Engineer: Which surface does this minibinder cover on bovine Bcl-2-related protein A1?

The target sequence is MTDTEFGYVHGLAEDYLKYVLQIQQPGSKPSKTSRVLQDVASSVQDEVERTLKQCLDKFDVVSVDTARTIFNQVMEKEFEDGIVNWGRIVTIFAFEGILTKKLLGKCIASDMDMCKDISFFVAEFITENTGEWIKQNGGWENGFVKKFETKSGWLTFLEVTGKICETLCRLKQYY

The starting binder is MTKEEQVKEYMKRIVDILVKNGANEKELEIGVESYRIVLIELYGYEDPEEQIEELREYFEENR

Analyst: Two binder helices lie across a helical surface with a hydrophobic middle and charged edges. Every structure and outcome here comes from prediction, with nothing measured.

Engineer: Binder Ser34 hydrogen-bonds to the target backbone at Leu158 and Gly162, while Gly31 and Tyr43 graze target Leu158 and Gln54, respectively. Does p.Gly31Trp + p.Ser34His + p.Tyr43His leave affinity intact?

Analyst: No, predicted affinity drops sharply, and no reliable bound arrangement emerges. Bulky rings at 31 and 34 may crowd the target helix, though no single substitution can be blamed.

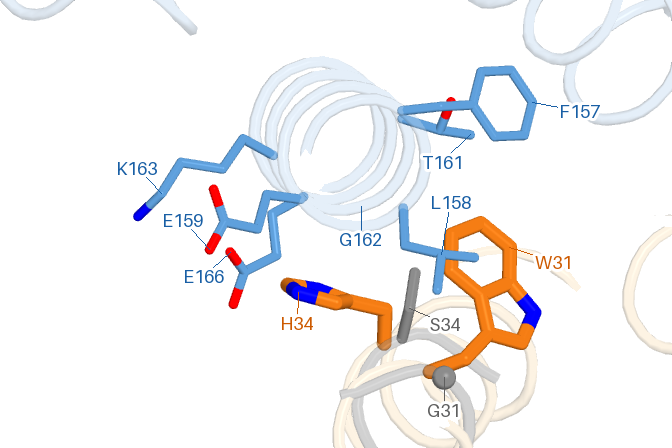
Binder p.Ser34His + p.Gly31Trp near target Leu158 and Gly162, with old side chains gray, new ones orange and target residues blue. The close-ups each come from a single predicted structure, whose polar contacts are dashed; a bond that most other predictions lack is treated as absent in the text.

Engineer: Binder Gln6 hydrogen-bonds to target Gln54, Ile17 rests on target Trp154, Phe157 and Leu158, and Leu42 on target Leu52, Gln54 and Cys55. Could p.Gln6Glu + p.Ile17Leu + p.Leu42Phe cost some grip?

Analyst: Yes, the modelled grip loosens. The mutant's placement is too uncertain for contacts to explain why.

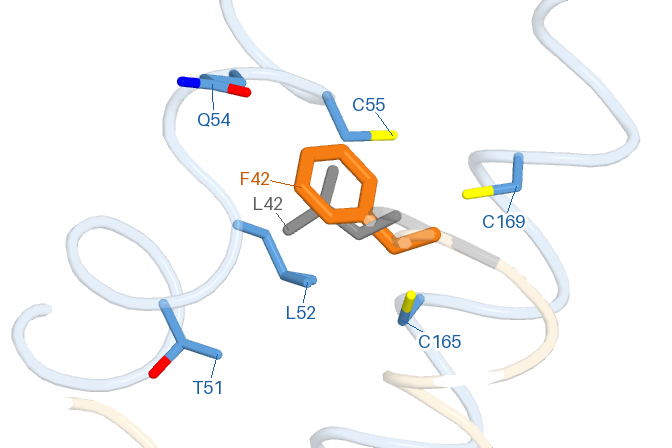
Binder p.Leu42Phe near target Leu52, Gln54 and Cys55.

Engineer: Binder Ile14, in the first helix, leans on target Leu158. Would ordering p.Ile14Val give me a better binder?

Analyst: Yes, a better one is predicted, and it becomes the baseline. Valine is one carbon smaller and has no consistent target contact in this model, so the contacts leave the gain unexplained.

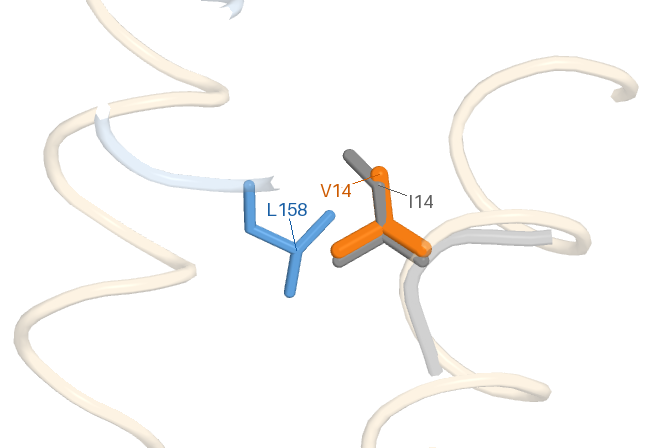
Binder p.Ile14Val beside target Leu158.

Engineer: Next door, binder Arg13 forms a salt bridge with target Glu47 and lies against the like-charged target Arg50. Weaker or stronger with p.Arg13Tyr?

Analyst: Much weaker, by prediction, with no dependable docking. Losing the salt bridge probably outweighs any relief from repulsion.

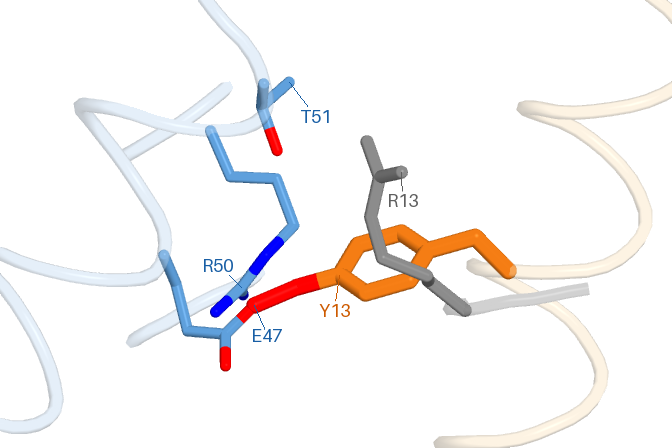
Binder p.Arg13Tyr with target Glu47, Arg50 and Thr51.

Engineer: Binder Ile17 sits against target Trp154 and Leu158. Does p.Ile17Leu give the target a stronger partner than the baseline?

Analyst: No, an equivalent one is expected, so isoleucine stays. Leucine keeps only the Trp154 contact, and binder Leu18 leaves target Leu158, but new packing by binder Ser34, Glu41 and Leu42 may compensate.

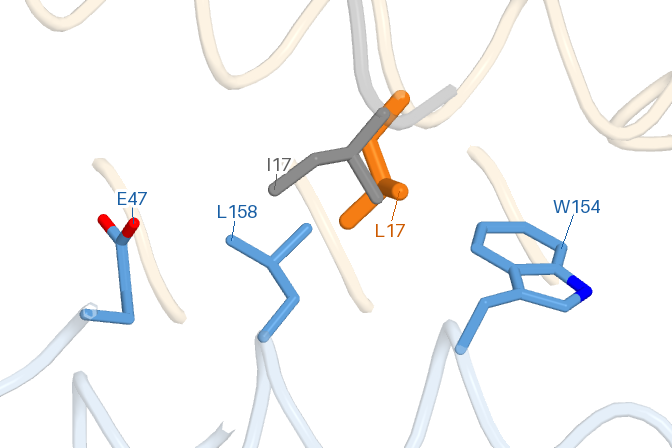
Binder p.Ile17Leu near target Trp154 and Leu158.

Engineer: Binder Arg13 pairs with target Glu47, Glu27 touches target Trp154 and Leu155, and Val38 meets target Cys165. Does affinity survive p.Arg13Tyr + p.Glu27Asp + p.Val38Ile intact?

Analyst: No, computed affinity drops. Tyr13 hydrogen-bonds to Glu47, Asp27 keeps both neighbours, and Ile38 adds target Gly162, while binder Tyr10 loses target Thr51. A neutral hydrogen bond may replace the salt bridge poorly. The loss is milder than with tyrosine alone, but neither companion substitution can be singled out for that.

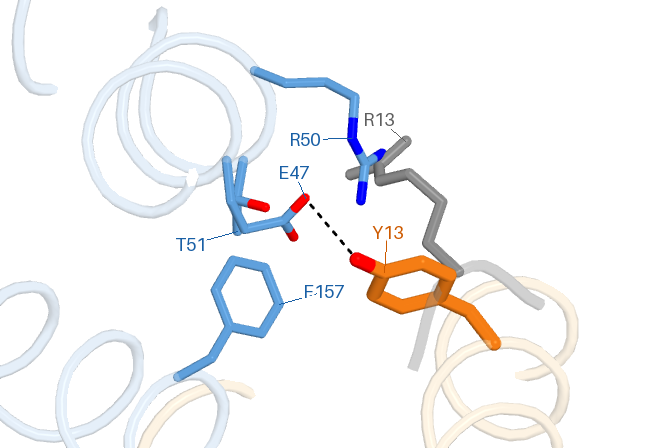
Binder p.Arg13Tyr among target Glu47, Arg50, Thr51 and Phe157.

Engineer: Binder Arg13 bridges to target Glu47, Ile17 covers target Trp154 and Leu158, and Ser34 bonds to the target backbone. Could p.Arg13Leu + p.Ile17Leu + p.Ser34Gly cost grip?

Analyst: Yes, the predicted grip loosens greatly, leaving no credible complex. Since p.Ile17Leu alone is neutral, suspicion falls on the lost charge at 13 and the lost hydroxyl at 34. Glycine also tends to destabilize helices.

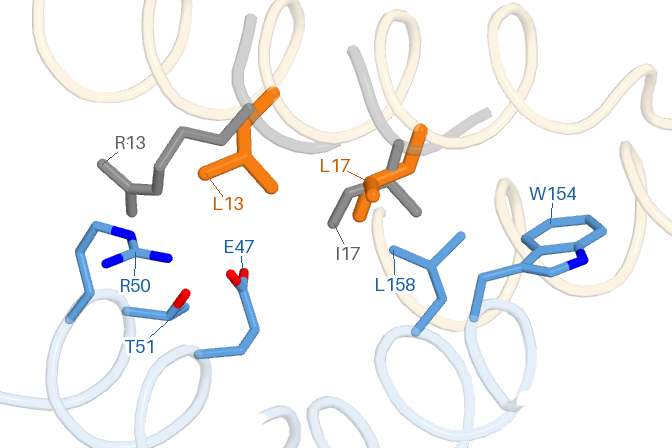
Binder p.Arg13Leu + p.Ile17Leu near target Glu47, Arg50, Trp154 and Leu158.

Engineer: Would ordering p.Arg13Gln, replacing the partner of target Glu47 with a polar amide, get me a better binder?

Analyst: No, a far worse one is predicted, and its position on the target is unresolved. Polarity without positive charge seems insufficient here.

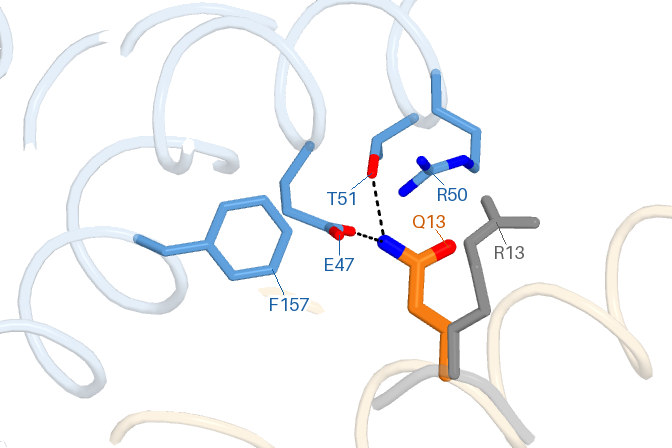
Binder p.Arg13Gln near target Glu47 and Arg50.

Engineer: Binder Ser34, in the second helix, bonds to the backbone of target Leu158 and Gly162. Weaker or stronger with p.Ser34Val?

Analyst: Far weaker in the prediction, with no trustworthy placement. Valine's side chain cannot hydrogen-bond, and its branch may crowd the target. Every mutant so far that removes this hydroxyl fares badly, consistent with a need for it.

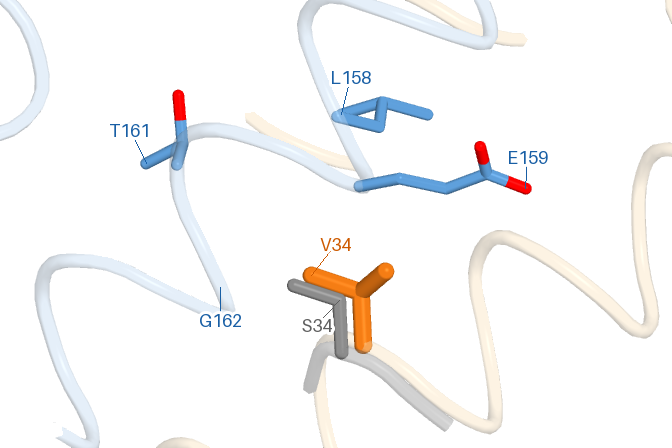
Binder p.Ser34Val facing target Leu158, Thr161 and Gly162.

Engineer: Binder Leu42 nestles against target Gln54, Cys55 and Cys169. Does p.Leu42Phe alone make a stronger partner than the baseline?

Analyst: No, a much weaker one is expected, and the bound geometry is uncertain. The rigid ring may be too large for this spot, which would also fit the earlier loss in the mutant containing it.

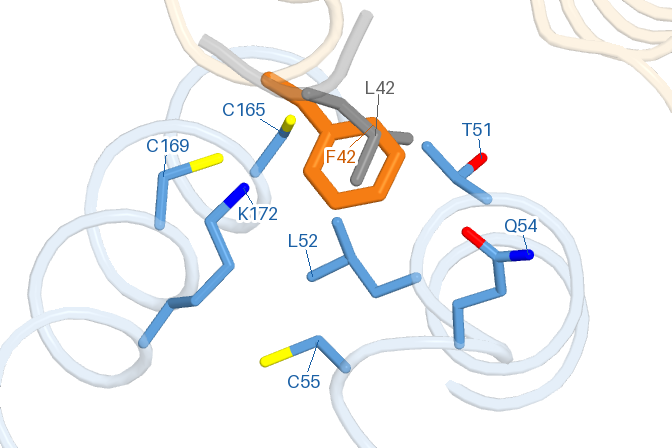
Binder p.Leu42Phe among target Gln54, Cys55, Cys165 and Cys169.

Engineer: Binder Gly31 only brushes target Leu158. Does p.Gly31Glu preserve affinity?

Analyst: No, modelled affinity falls. Glu31 presses on Leu158 and binder Asn21 gains a hydrogen bond to target Trp154, but binder Ala23 and Glu27 lose that tryptophan, and binder Leu18 loses Leu158. A charged side chain beside a hydrophobic patch may disturb the surrounding fit.

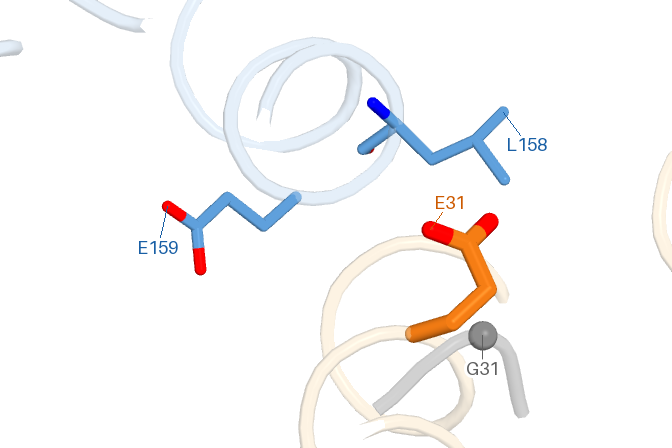
Binder p.Gly31Glu beside target Leu158 and Glu159.

Engineer: Could p.Arg13Ala, trimming the side chain that reaches target Glu47 and Arg50, cost some grip?

Analyst: Yes, the computed grip loosens. Alanine makes no lasting target contact, and binder Ile30 loses target Glu159. The missing salt bridge is again the likely cause, though the contacts do not explain why alanine costs less than glutamine.

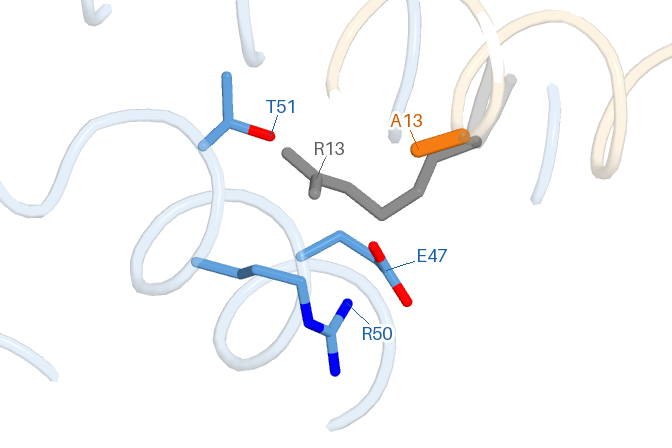
Binder p.Arg13Ala with target Glu47, Arg50 and Thr51.

Engineer: Binder Glu41 forms a salt bridge with target Arg170 and touches target Cys169 and the like-charged Glu166. Would I get a better binder by ordering p.Glu41Gln?

Analyst: No, a worse one is predicted. Glutamine retains the packing, and binder Val38 gains target Thr161, but the salt bridge disappears. Attraction to Arg170 apparently matters more than repulsion from Glu166.

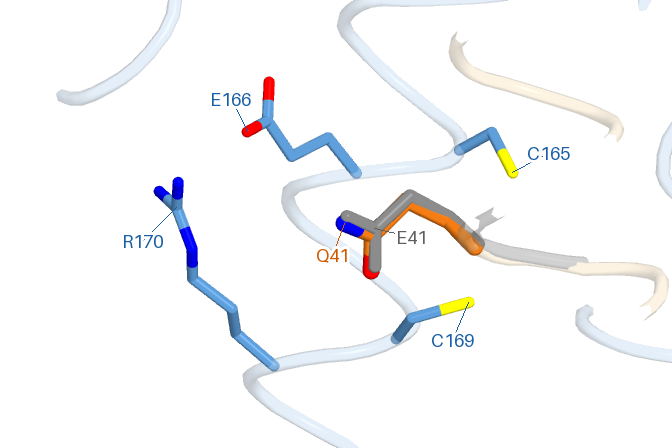
Binder p.Glu41Gln near target Glu166, Cys169 and Arg170.

Engineer: Binder Ile17 contacts target Trp154 and Leu158, while binder Met11 and Leu55, in the first and third helices, have no regular target contact. Weaker or stronger with p.Met11Lys + p.Ile17Arg + p.Leu55Met?

Analyst: Stronger, by prediction, and all three join Val14 in the baseline. Lys11 and Met55 stay off the interface, and Arg17 just skims target Glu47 and Trp154. Binder Ile30 gains target Leu158 and Leu42 gains target Thr51, while Ala23 loses target Trp154 and Ser34 its bond to target Gly162. Extra positive charge near Glu47 might help, but the credit cannot be divided.

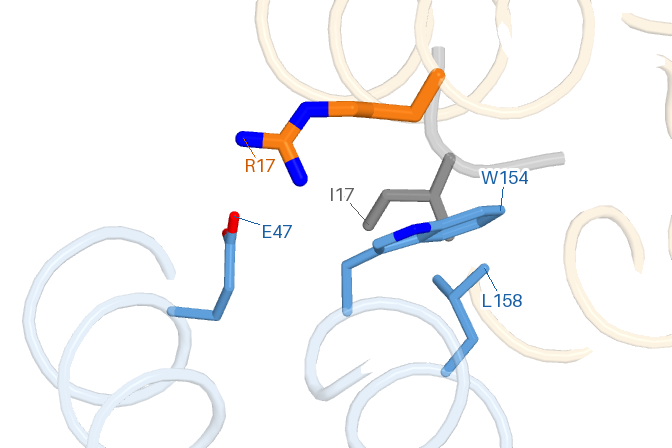
Binder p.Ile17Arg near target Glu47, Trp154 and Leu158.

Engineer: Binder Gln6 now scarcely reaches target Gln54. Does p.Gln6Tyr give the target a stronger partner than this baseline?

Analyst: Yes, a stronger one is predicted, and the substitution is kept. Tyr6 has no persistent target contact, but binder Ile37 gains target Thr161 and Leu42 gains target Cys165. The benefit may be indirect.

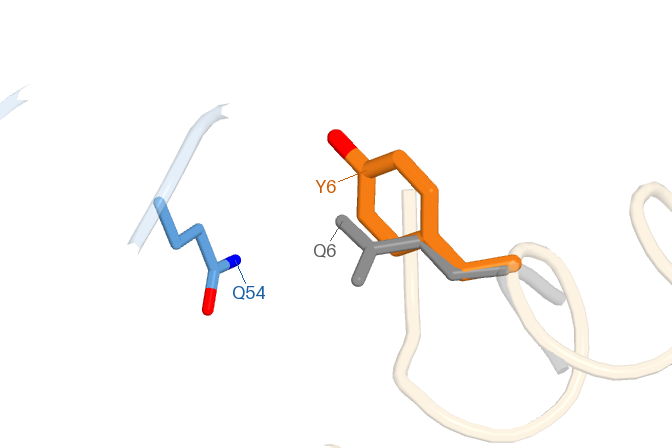
Binder p.Gln6Tyr with target Gln54.

Engineer: Which design is best overall?

Analyst: The one carrying p.Gln6Tyr + p.Met11Lys + p.Ile14Val + p.Ile17Arg + p.Leu55Met. It is predicted to bind far better than the start, with moderate confidence in its interface.

Its sequence is MTKEEYVKEYKKRVVDRLVKNGANEKELEIGVESYRIVLIELYGYEDPEEQIEEMREYFEENR

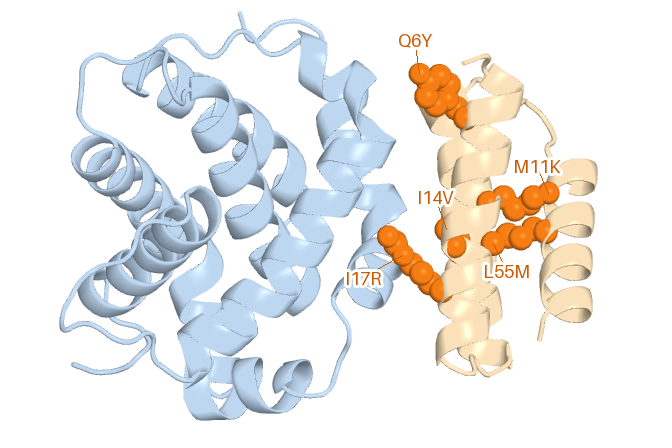
The whole final complex, with the target pale blue, the binder pale orange and side chains that differ from the start as orange spheres.

Engineer: So what does this target want from a binder?

Analyst: The predictions favor hydrophobic packing flanked by salt bridges. On one side, binder Arg13 pairs with target Glu47, joined in the final model by Arg17. On the other, binder Glu41 pairs with target Arg170. Between them, position 34 suits a small hydrogen-bonding serine, which ends up bonded to target Thr161.

Binder Leu42 fits against target Thr51, Leu52, Cys165 and Cys169, and valine is preferred to isoleucine at 14, where it finally touches target Leu158. Binder Tyr10, Leu18, Asn21, Ile30 and Ile37 supply further packing, though their preferences are untested. Tyrosine at 6 is favored without a direct contact.

The predictions argue against removing the charge at binder position 13 or 41, replacing Ser34, enlarging Leu42 to phenylalanine, or putting glutamate in place of Gly31.